Shaping a minibinder against a bacterial NTPase

The starting design is a helical minibinder of 71 residues, modelled against a bacterial NTPase, or possibly one domain of it. All structures and changes in binding described here are computational predictions, not experimental observations.

Starting binder: SKARAKRLKEIFEEVKRNFKAEGLKIDEKELGKFLRKIKGPKAYEELVYFLISKGYDPEYTLDKIKKLFEQ

Target: MKILLLTGVPGVGKTTVLRKVAAGLPDWRLAGFYTEEIRSGGERRGFRLVCFDGREGVMARTEFPGPRRVGKYGVDVAVIDALAASSLALEQAVDVYLVDEIGKMECLSEQFVAAIGRILESGKPVVATIALHGKGLIDQVKRRPDVQLWQVTWENRDRLPDDILAWLGKP

This is the structural model for those sequences.
């Protein structure tokens, strides 16, 4: 059972670490997604989910109307539902699930929460970034006895992709 | 230095705005004392944990503060 969670302060580079791990696995069947910031004039305006199968969707923007909000961002839960249903489906051919992020926005989707629960029980390798603080799934997953929780810091983030690849069994 | 003092004041005011937006109160004297104490490469991280200790959720809300530490 191989479940690795990457936590750390906002902006430390968790997404970059996960994407570098994905780049180190060109022969593996990857499932899941990562987040991209949407910026206008240097200001962060939202987030996009980008699935490893090429699908994507705008998860959150400051302009999105309520009622589902996290901070200043309105969240499109239907986008999260759809991408979780496709990119987090249990499939025998998947070599590893890479998920960025198990966070407050994603957890507004009951479909996402359920999908993560199934993946964590599947026996498939999982590497996921996780919010530094949170309740519900975020807290519960960190407490699992079968989970390794690593901290991403400015000091270790450049070596972490190689450490994670070794942890996954990549030479 | 004057540049550091100006930056600390901007961070101080931004923290206050963030707490107000969340309906939280923060002890301004304690915040000011803490901000004058933190320095070096881990200062932003220390601030994040300090704010968490005061009941603040840092996810998605510290982009502007992070940028002030990068200046």
């Amino acid at each position: 059972m191989k479940i690795l969670l990457l936590t750390g302060v906002p902006g430390v580079g968790k997404t970059t670490v996960l994407r570098k791990v994905a780049a180190g696995l060109p022969d593996w069947r990857l499932a899941g997604f990562y987040t991209e910031e949407i910026r206008s004039g240097g200001e962060r305006r939202g987030f996009r989910l980008v699935c490893f199968d090429g699908r994507e969707g705008v998860m959150a923007r400051t302009e999105f109307p309520g009622p589902r909000r996290v901070g200043k961002y309105g969240v499109d839960v239907a986008v999260i539902d759809a991408l979780a249903a496709s990119s987090l489906a249990l499939e025998q051919a998947v070599d590893v699930y890479l998920v960025d992020e198990i966070g407050k926005m994603e957890c507004l989707s009951e479909q996402f929460v359920a999908a993560i629960g199934r993946i964590l029980e599947s026996g498939k390798p999982v590497v996921a970034t996780i919010a530094l603080h949170g309740k519900g799934l975020i807290d519960q997953v960190k407490r699992r006895p079968d989970v390794q929780l690593w901290q991403v810091t400015w000091e270790n983030r450049d070596r972490l992709p190689d450490d994670i690849l070794a942890w996954l069994g990549k030479p | 230095s004057k540049a550091r003092a100006k930056r600390l004041k901007e961070i101080f005011e931004e923290v206050k705005r963030n707490f107000k937006a969340e309906g939280l109160k923060i002890d301004e004297k304690e915040l000011g004392k803490f901000l004058r104490k933190i320095k070096g490469p881990k200062a932003y991280e220390e601030l994040v944990y300090f704010l968490i200790s005061k009941g603040y959720d840092p996810e998605y809300t510290l982009d502007k503060i992070k940028k002030l530490f990068e200046q």

The binder meets the target with its third and fourth helices and the loop between them. On helix 3, Tyr44, Glu45, Val48, Tyr49 and Ile52 cover a largely nonpolar surface formed by target Val9, Pro10, Leu132 and Trp154. In the loop, Asp57 forms a salt bridge with target Lys104, and Tyr60 rests among target Phe47, Val70, Tyr73 and Met105. Helix 4 faces more polar ground, where its Asp63 pairs with target Arg39. Each round makes one or two swaps in the parent sequence, meaning the best design so far.

Round 1. What happens with Y49W in helix 3 and Y60M in the loop after it?

Result: The pair is predicted to be harmful, and the parent stays. Binder Tyr49 originally lies against target Val9 and Leu132, while binder Tyr60 fits a cluster of aromatic and aliphatic side chains. The variant cannot be placed reliably on the target. A bulkier ring at 49 or the loss of a ring at 60 could spoil the fit, but the two effects cannot be separated.

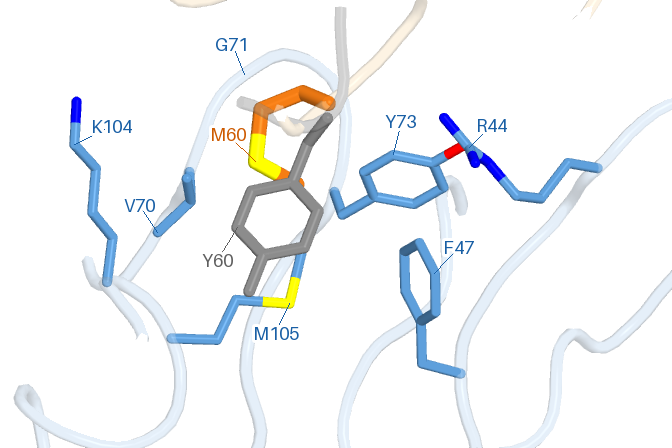
The Y60M swap, with the old side chain in gray, the new one in orange, and target residues including Phe47, Val70, Tyr73 and Met105 in blue. Each close-up shows one of several predicted models, with close polar atoms joined by dashes; a bond that most other predictions lack is treated as absent in the text.

Round 2. How do T61S in the loop and D63N in helix 4 fare?

Result: They are predicted to be harmless but bring no gain, so neither is kept. Binder position 61 only grazes target Arg44 with either side chain. Neutral Asn63 gives up the salt bridge to target Arg39 and most of the contact with Arg44, and some contacts elsewhere fade too. That salt bridge therefore seems dispensable.

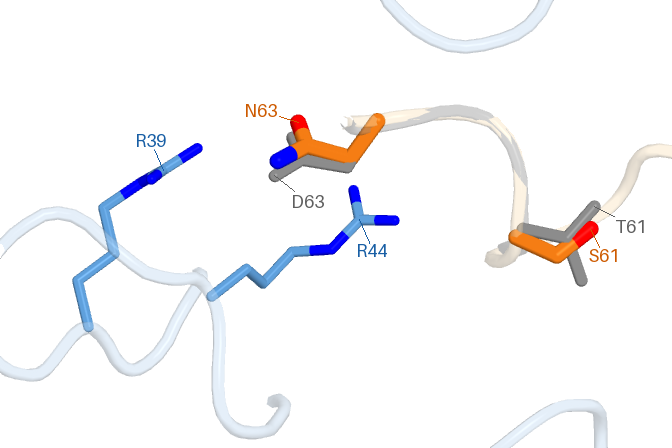
D63N and T61S beside target Arg39 and Arg44.

Round 3. What about E45F in helix 3 with E59D in the loop?

Result: Predicted binding is about unchanged, and this harmless pair is set aside. Binder Phe45 keeps the contact with target Val9 and also reaches Val12 and Trp154. Binder Asp59 escapes the like charge of target Glu101 and pairs with Lys104. These look attractive, but binder Tyr44 and Asp57 lose their packing against target Trp154 and Lys104, respectively, which may offset the gains.

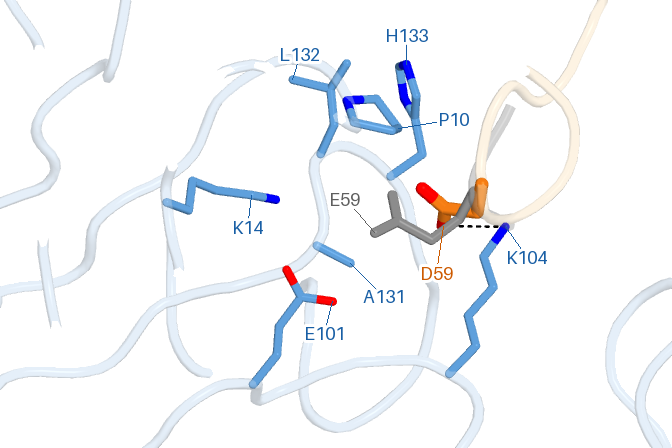
E59D among target residues including Glu101, Lys104, Ala131 and His133.

Round 4. What does Y44N do in helix 3?

Result: This swap is predicted to be harmful and is dropped. The parent's Tyr44 makes a hydrogen bond to the backbone of target Pro10 and leans against Trp154. With asparagine, no dependable binding arrangement emerges. Asparagine can also form hydrogen bonds, but it probably lacks the reach and broad face needed to serve both partners.

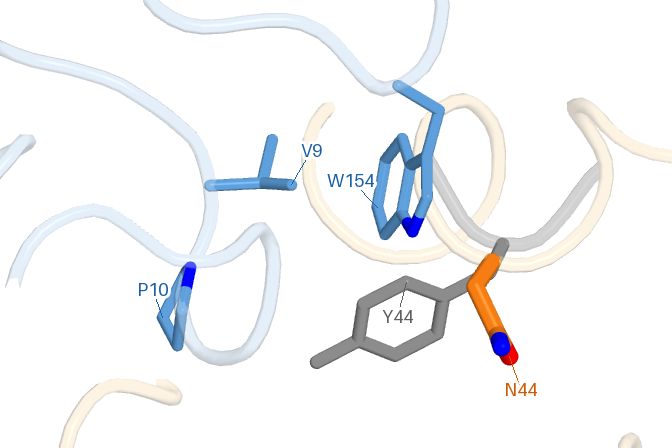
Y44N next to target Val9, Pro10 and Trp154.

Round 5. How does the design respond to Y49A in helix 3?

Result: The predicted effect is very harmful, so Tyr49 stays. The tyrosine covers target Val9 and Leu132, whereas the alanine variant has no clear placement on the target. A lone methyl group may leave too much of this nonpolar patch uncovered.

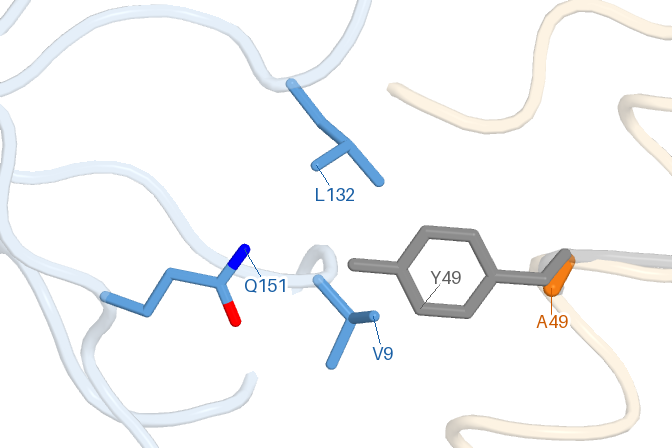
Y49A with target Val9, Leu132 and Gln151.

Round 6. What comes of L62M in helix 4?

Result: It is predicted to be very helpful, and Met62 joins the parent sequence. Neither side chain holds a steady contact with the target at this stage. Nearby, binder Pro58 settles against target Pro10, while binder Asp57 stops packing against target Lys104. Flexible, unbranched methionine may let the loop sit differently, though the contacts alone do not explain so large a gain.

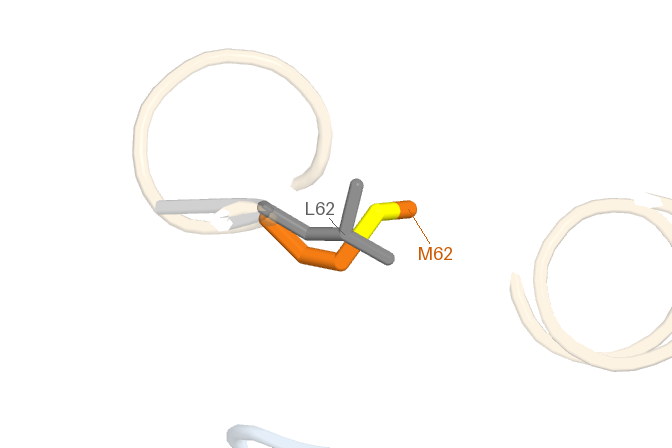
L62M, with no target residue near enough to be drawn.

Round 7. What if helix 2 takes both K29E and F34I?

Result: Together they are predicted to be strongly harmful and are discarded. Neither original residue has a lasting contact with the target, yet the variant's position on it becomes uncertain. Reversing a charge, or replacing a ring with a branched side chain, might disturb the binder's own fold.

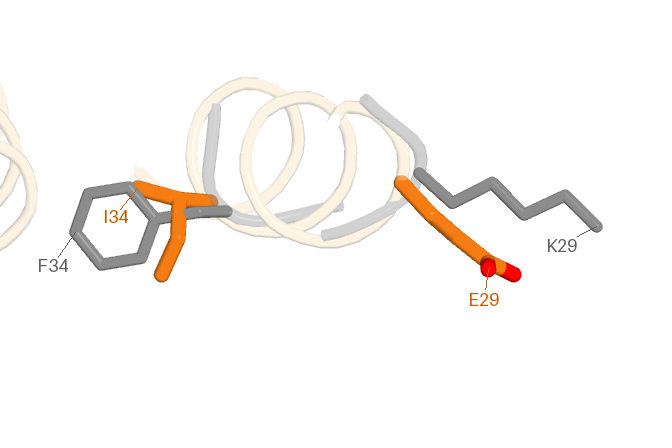
K29E and F34I laid onto the parent's pose, with no target residue close enough to show.

Round 8. What is the effect of K67D in helix 4?

Result: The swap is predicted to be harmful, and the parent keeps Lys67. That lysine sits near the like charge of target Arg39, but also donates a hydrogen bond to the backbone of Gly42. The shorter Asp67 engages neither steadily, and binder Asp63 switches its salt bridge from target Arg39 to Arg44. An opposite charge seems to offer little when it does not reach a partner.

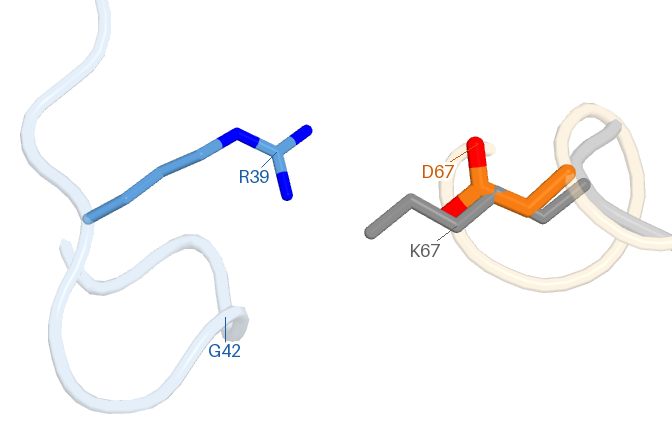
K67D near target Arg39 and Gly42.

Round 9. How does E13K in helix 1 turn out?

Result: This charge reversal is predicted to be harmless, without enough benefit to be carried forward. Binder position 13 stays out of the interface with either charge, which probably explains the tolerance. A new contact between binder Val48 and target Pro10 makes no evident difference.

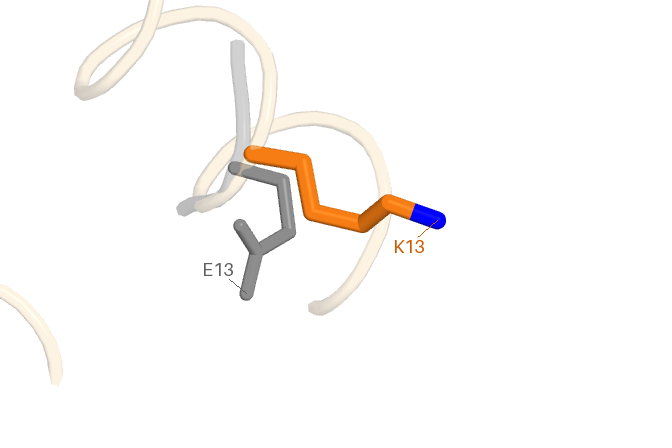
E13K, with no target residue within drawing distance.

Round 10. What follows from E22K in helix 1 and E45K in helix 3?

Result: The combination is predicted to be very harmful, so the parent stands. Binder Glu22 only brushes target Gly71, while binder Glu45 lies against target Val9. With both lysines, the model finds no convincing complex. The sizeable shift toward positive charge may be unfavorable, but neither swap can be blamed alone.

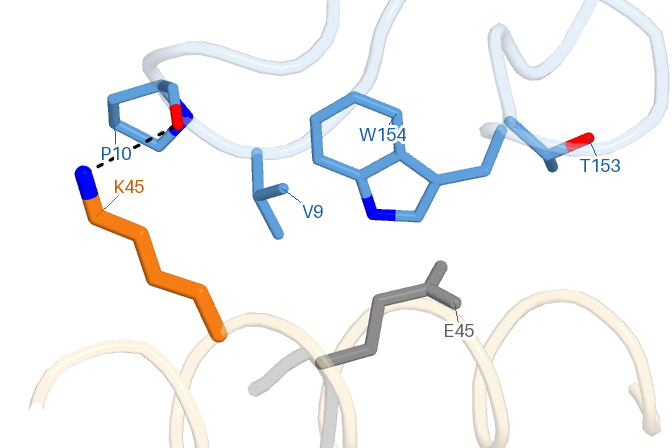
E45K alongside target Val9, Pro10, Thr153 and Trp154.

Round 11. How about E22Q in helix 1 and K66V in helix 4?

Result: The pair is predicted to be helpful, and both swaps join Met62 in the parent sequence. Binder Gln22 has no regular contact with the target. Position 66 trades lysine's contact with target Gly11 for valine's with Trp154, a natural match of nonpolar surfaces. Binder Tyr44, Glu45 and Asp57 gain packing against target Pro10, Thr153 and His133, respectively, while binder Lys67 loses its hydrogen bond to target Gly42. The gain belongs to the pair, since neither swap is tested alone.

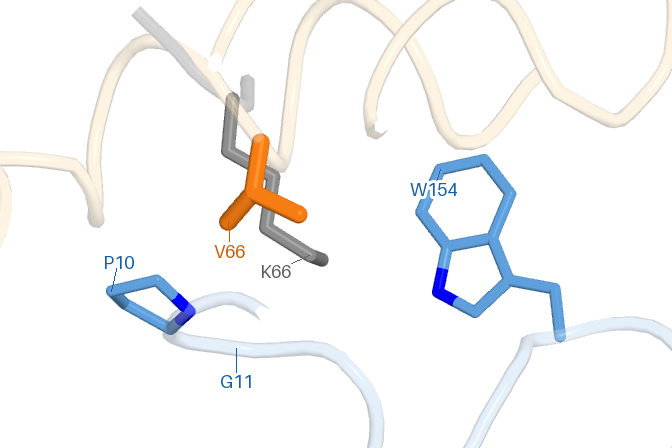
K66V with target Pro10, Gly11 and Trp154.

Round 12. What do V48M in helix 3 and K64E in helix 4 bring?

Result: They are predicted to be highly harmful and are left behind. In the parent, Val48 touches target Val9 and Lys64 forms a salt bridge with target Glu43. The variant has no trustworthy bound arrangement. Methionine could crowd a close fit, and glutamate could repel the target's Glu43, so either or both may be responsible.

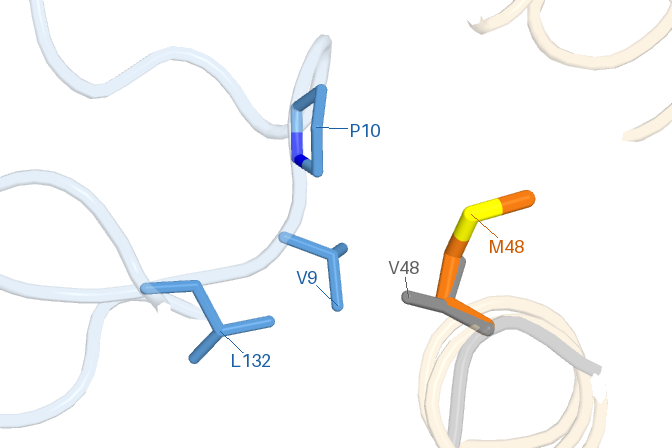
V48M beside target Val9, Pro10 and Leu132.

Round 13. What happens when P58A in the loop accompanies K67L in helix 4?

Result: A harmful effect is predicted, and neither swap is retained. Binder Pro58 nestles against target Pro10 and His133, whereas alanine only skims Pro10. Binder Asp57 and Glu59 also lose their hold on target His133. Leu67 removes a like charge near target Arg39 but finds no steady partner. A loosened loop is a plausible cause, although the leucine may contribute.

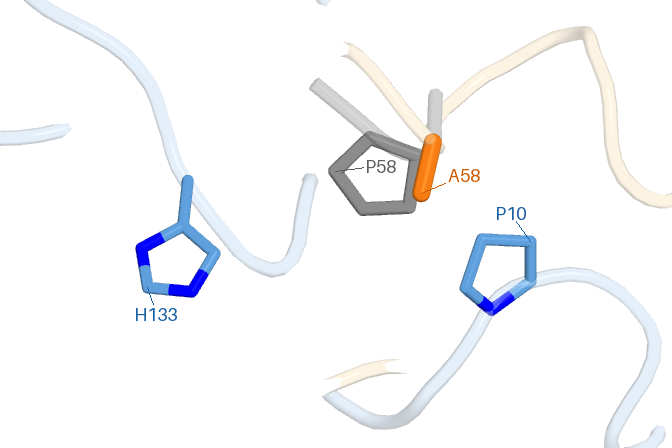
P58A with target Pro10 and His133.

Round 14. What does P58F do by itself in the loop?

Result: Phenylalanine is predicted to be very harmful here, so Pro58 remains. Despite its size, the new ring keeps neither of proline's contacts. Binder Asp57 and Glu59 again let go of target His133, including the hydrogen bond from Glu59 to its backbone. Both replacements suggest that proline's compact shape and restricted backbone hold its neighbors in place.

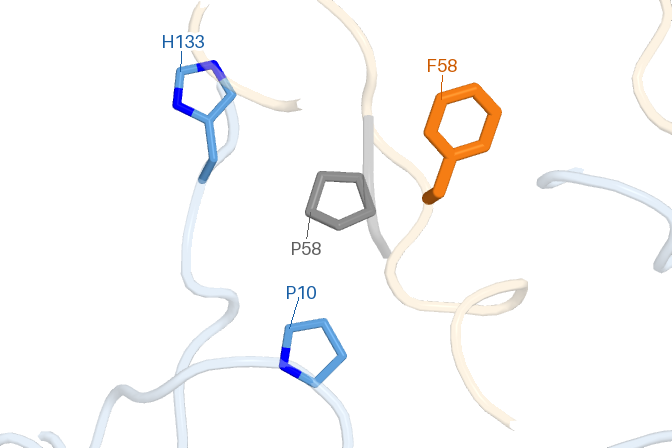
P58F shown with target Pro10 and His133.

Round 15. How do Y60T in the loop and E70V near the binder's end fare?

Result: These swaps are predicted to be severely harmful, and the parent is unchanged. Binder Thr60 keeps the backbone hydrogen bond to target Arg44 and the contact with Tyr73, but loses Phe47, Val70 and Met105. Neighboring loop contacts with target Pro10 and His133 also disappear. Binder position 70 touches target Trp154 either way. The missing tyrosine ring is the likelier cause, though it is not isolated.

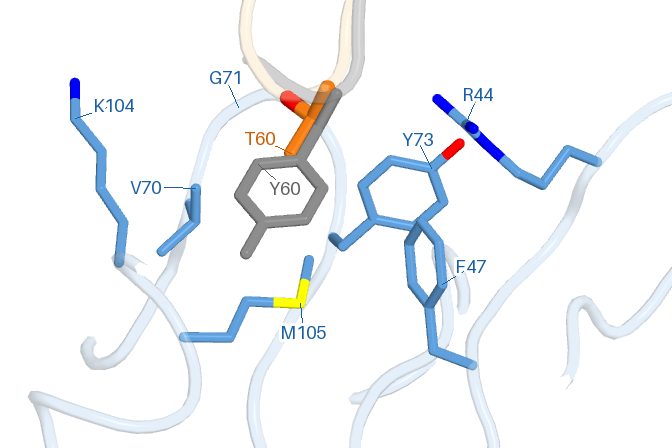
Y60T among target residues including Arg44, Phe47, Val70, Tyr73 and Met105.

Round 16. What does Y49Q do in helix 3?

Result: It is predicted to be harmless, with no advantage, so the parent keeps tyrosine. Binder Gln49 loses the contact with target Val9 and only just reaches Leu132, while binder Tyr44 stops packing against target Pro10. An aromatic ring is thus apparently unnecessary at 49. Glutamine's length may supply cover that alanine cannot, but its sparse contacts do not settle the matter.

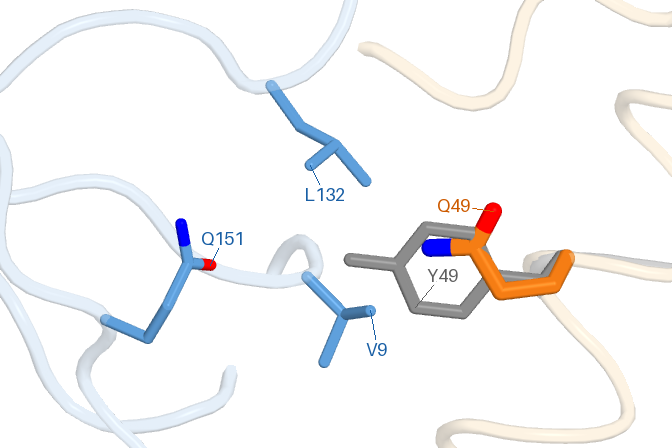
Y49Q near target Val9, Leu132 and Gln151.

Round 17. What is the effect of K64R in helix 4?

Result: The prediction is harmless and essentially neutral, so Lys64 stays. Both side chains form a salt bridge with target Glu43, suggesting that either long, positive residue suits this spot.

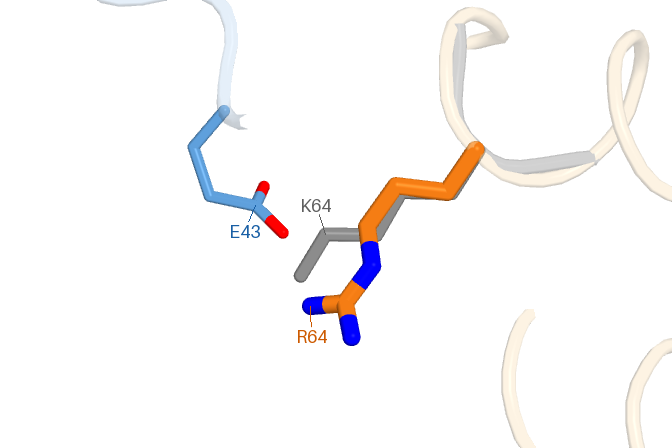
K64R beside target Glu43.

The best design overall carries E22Q, L62M and K66V. It is predicted to bind far better than the start, and its interface is modelled with confidence.

Final binder: SKARAKRLKEIFEEVKRNFKAQGLKIDEKELGKFLRKIKGPKAYEELVYFLISKGYDPEYTMDKIVKLFEQ

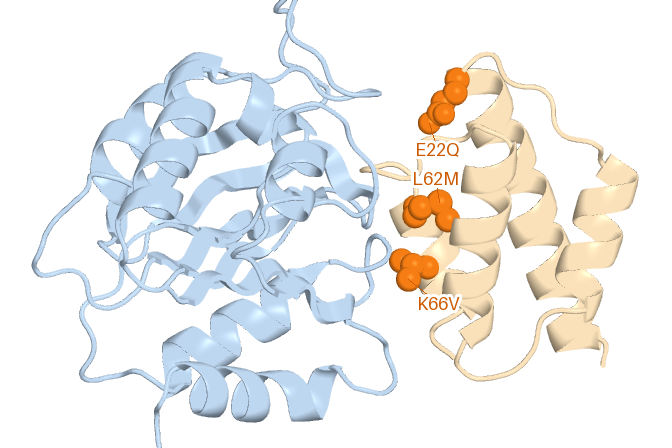
The whole final complex, with the target in pale blue, the binder in pale orange, and the side chains from E22Q, L62M and K66V as orange spheres.

What does this target want from a binder? The predictions favor close nonpolar packing over target Val9, Pro10 and Trp154. On binder helix 3, that means a ring able to form a hydrogen bond at 44 and probably a compact residue such as valine at 48, while 49 accepts tyrosine or glutamine. In the loop, they favor Pro58, which appears to hold Asp57 and Glu59 against target His133, and Tyr60 to fill the cluster of target Phe47, Val70, Tyr73 and Met105. On helix 4, they favor Met62, which touches target Pro10 in the final design, and a positive residue at 64 facing target Glu43. Binder Val66 suits target Trp154, though its benefit is seen only together with Gln22.

The predictions argue against asparagine at binder position 44, alanine at 49, phenylalanine at 58 and aspartate at 67. Paired swaps also caution against removing the ring at 60, putting lysines at both 22 and 45, combining a longer side chain at 48 with an acid at 64, or assuming that helix 2 can change freely because it lies outside the interface.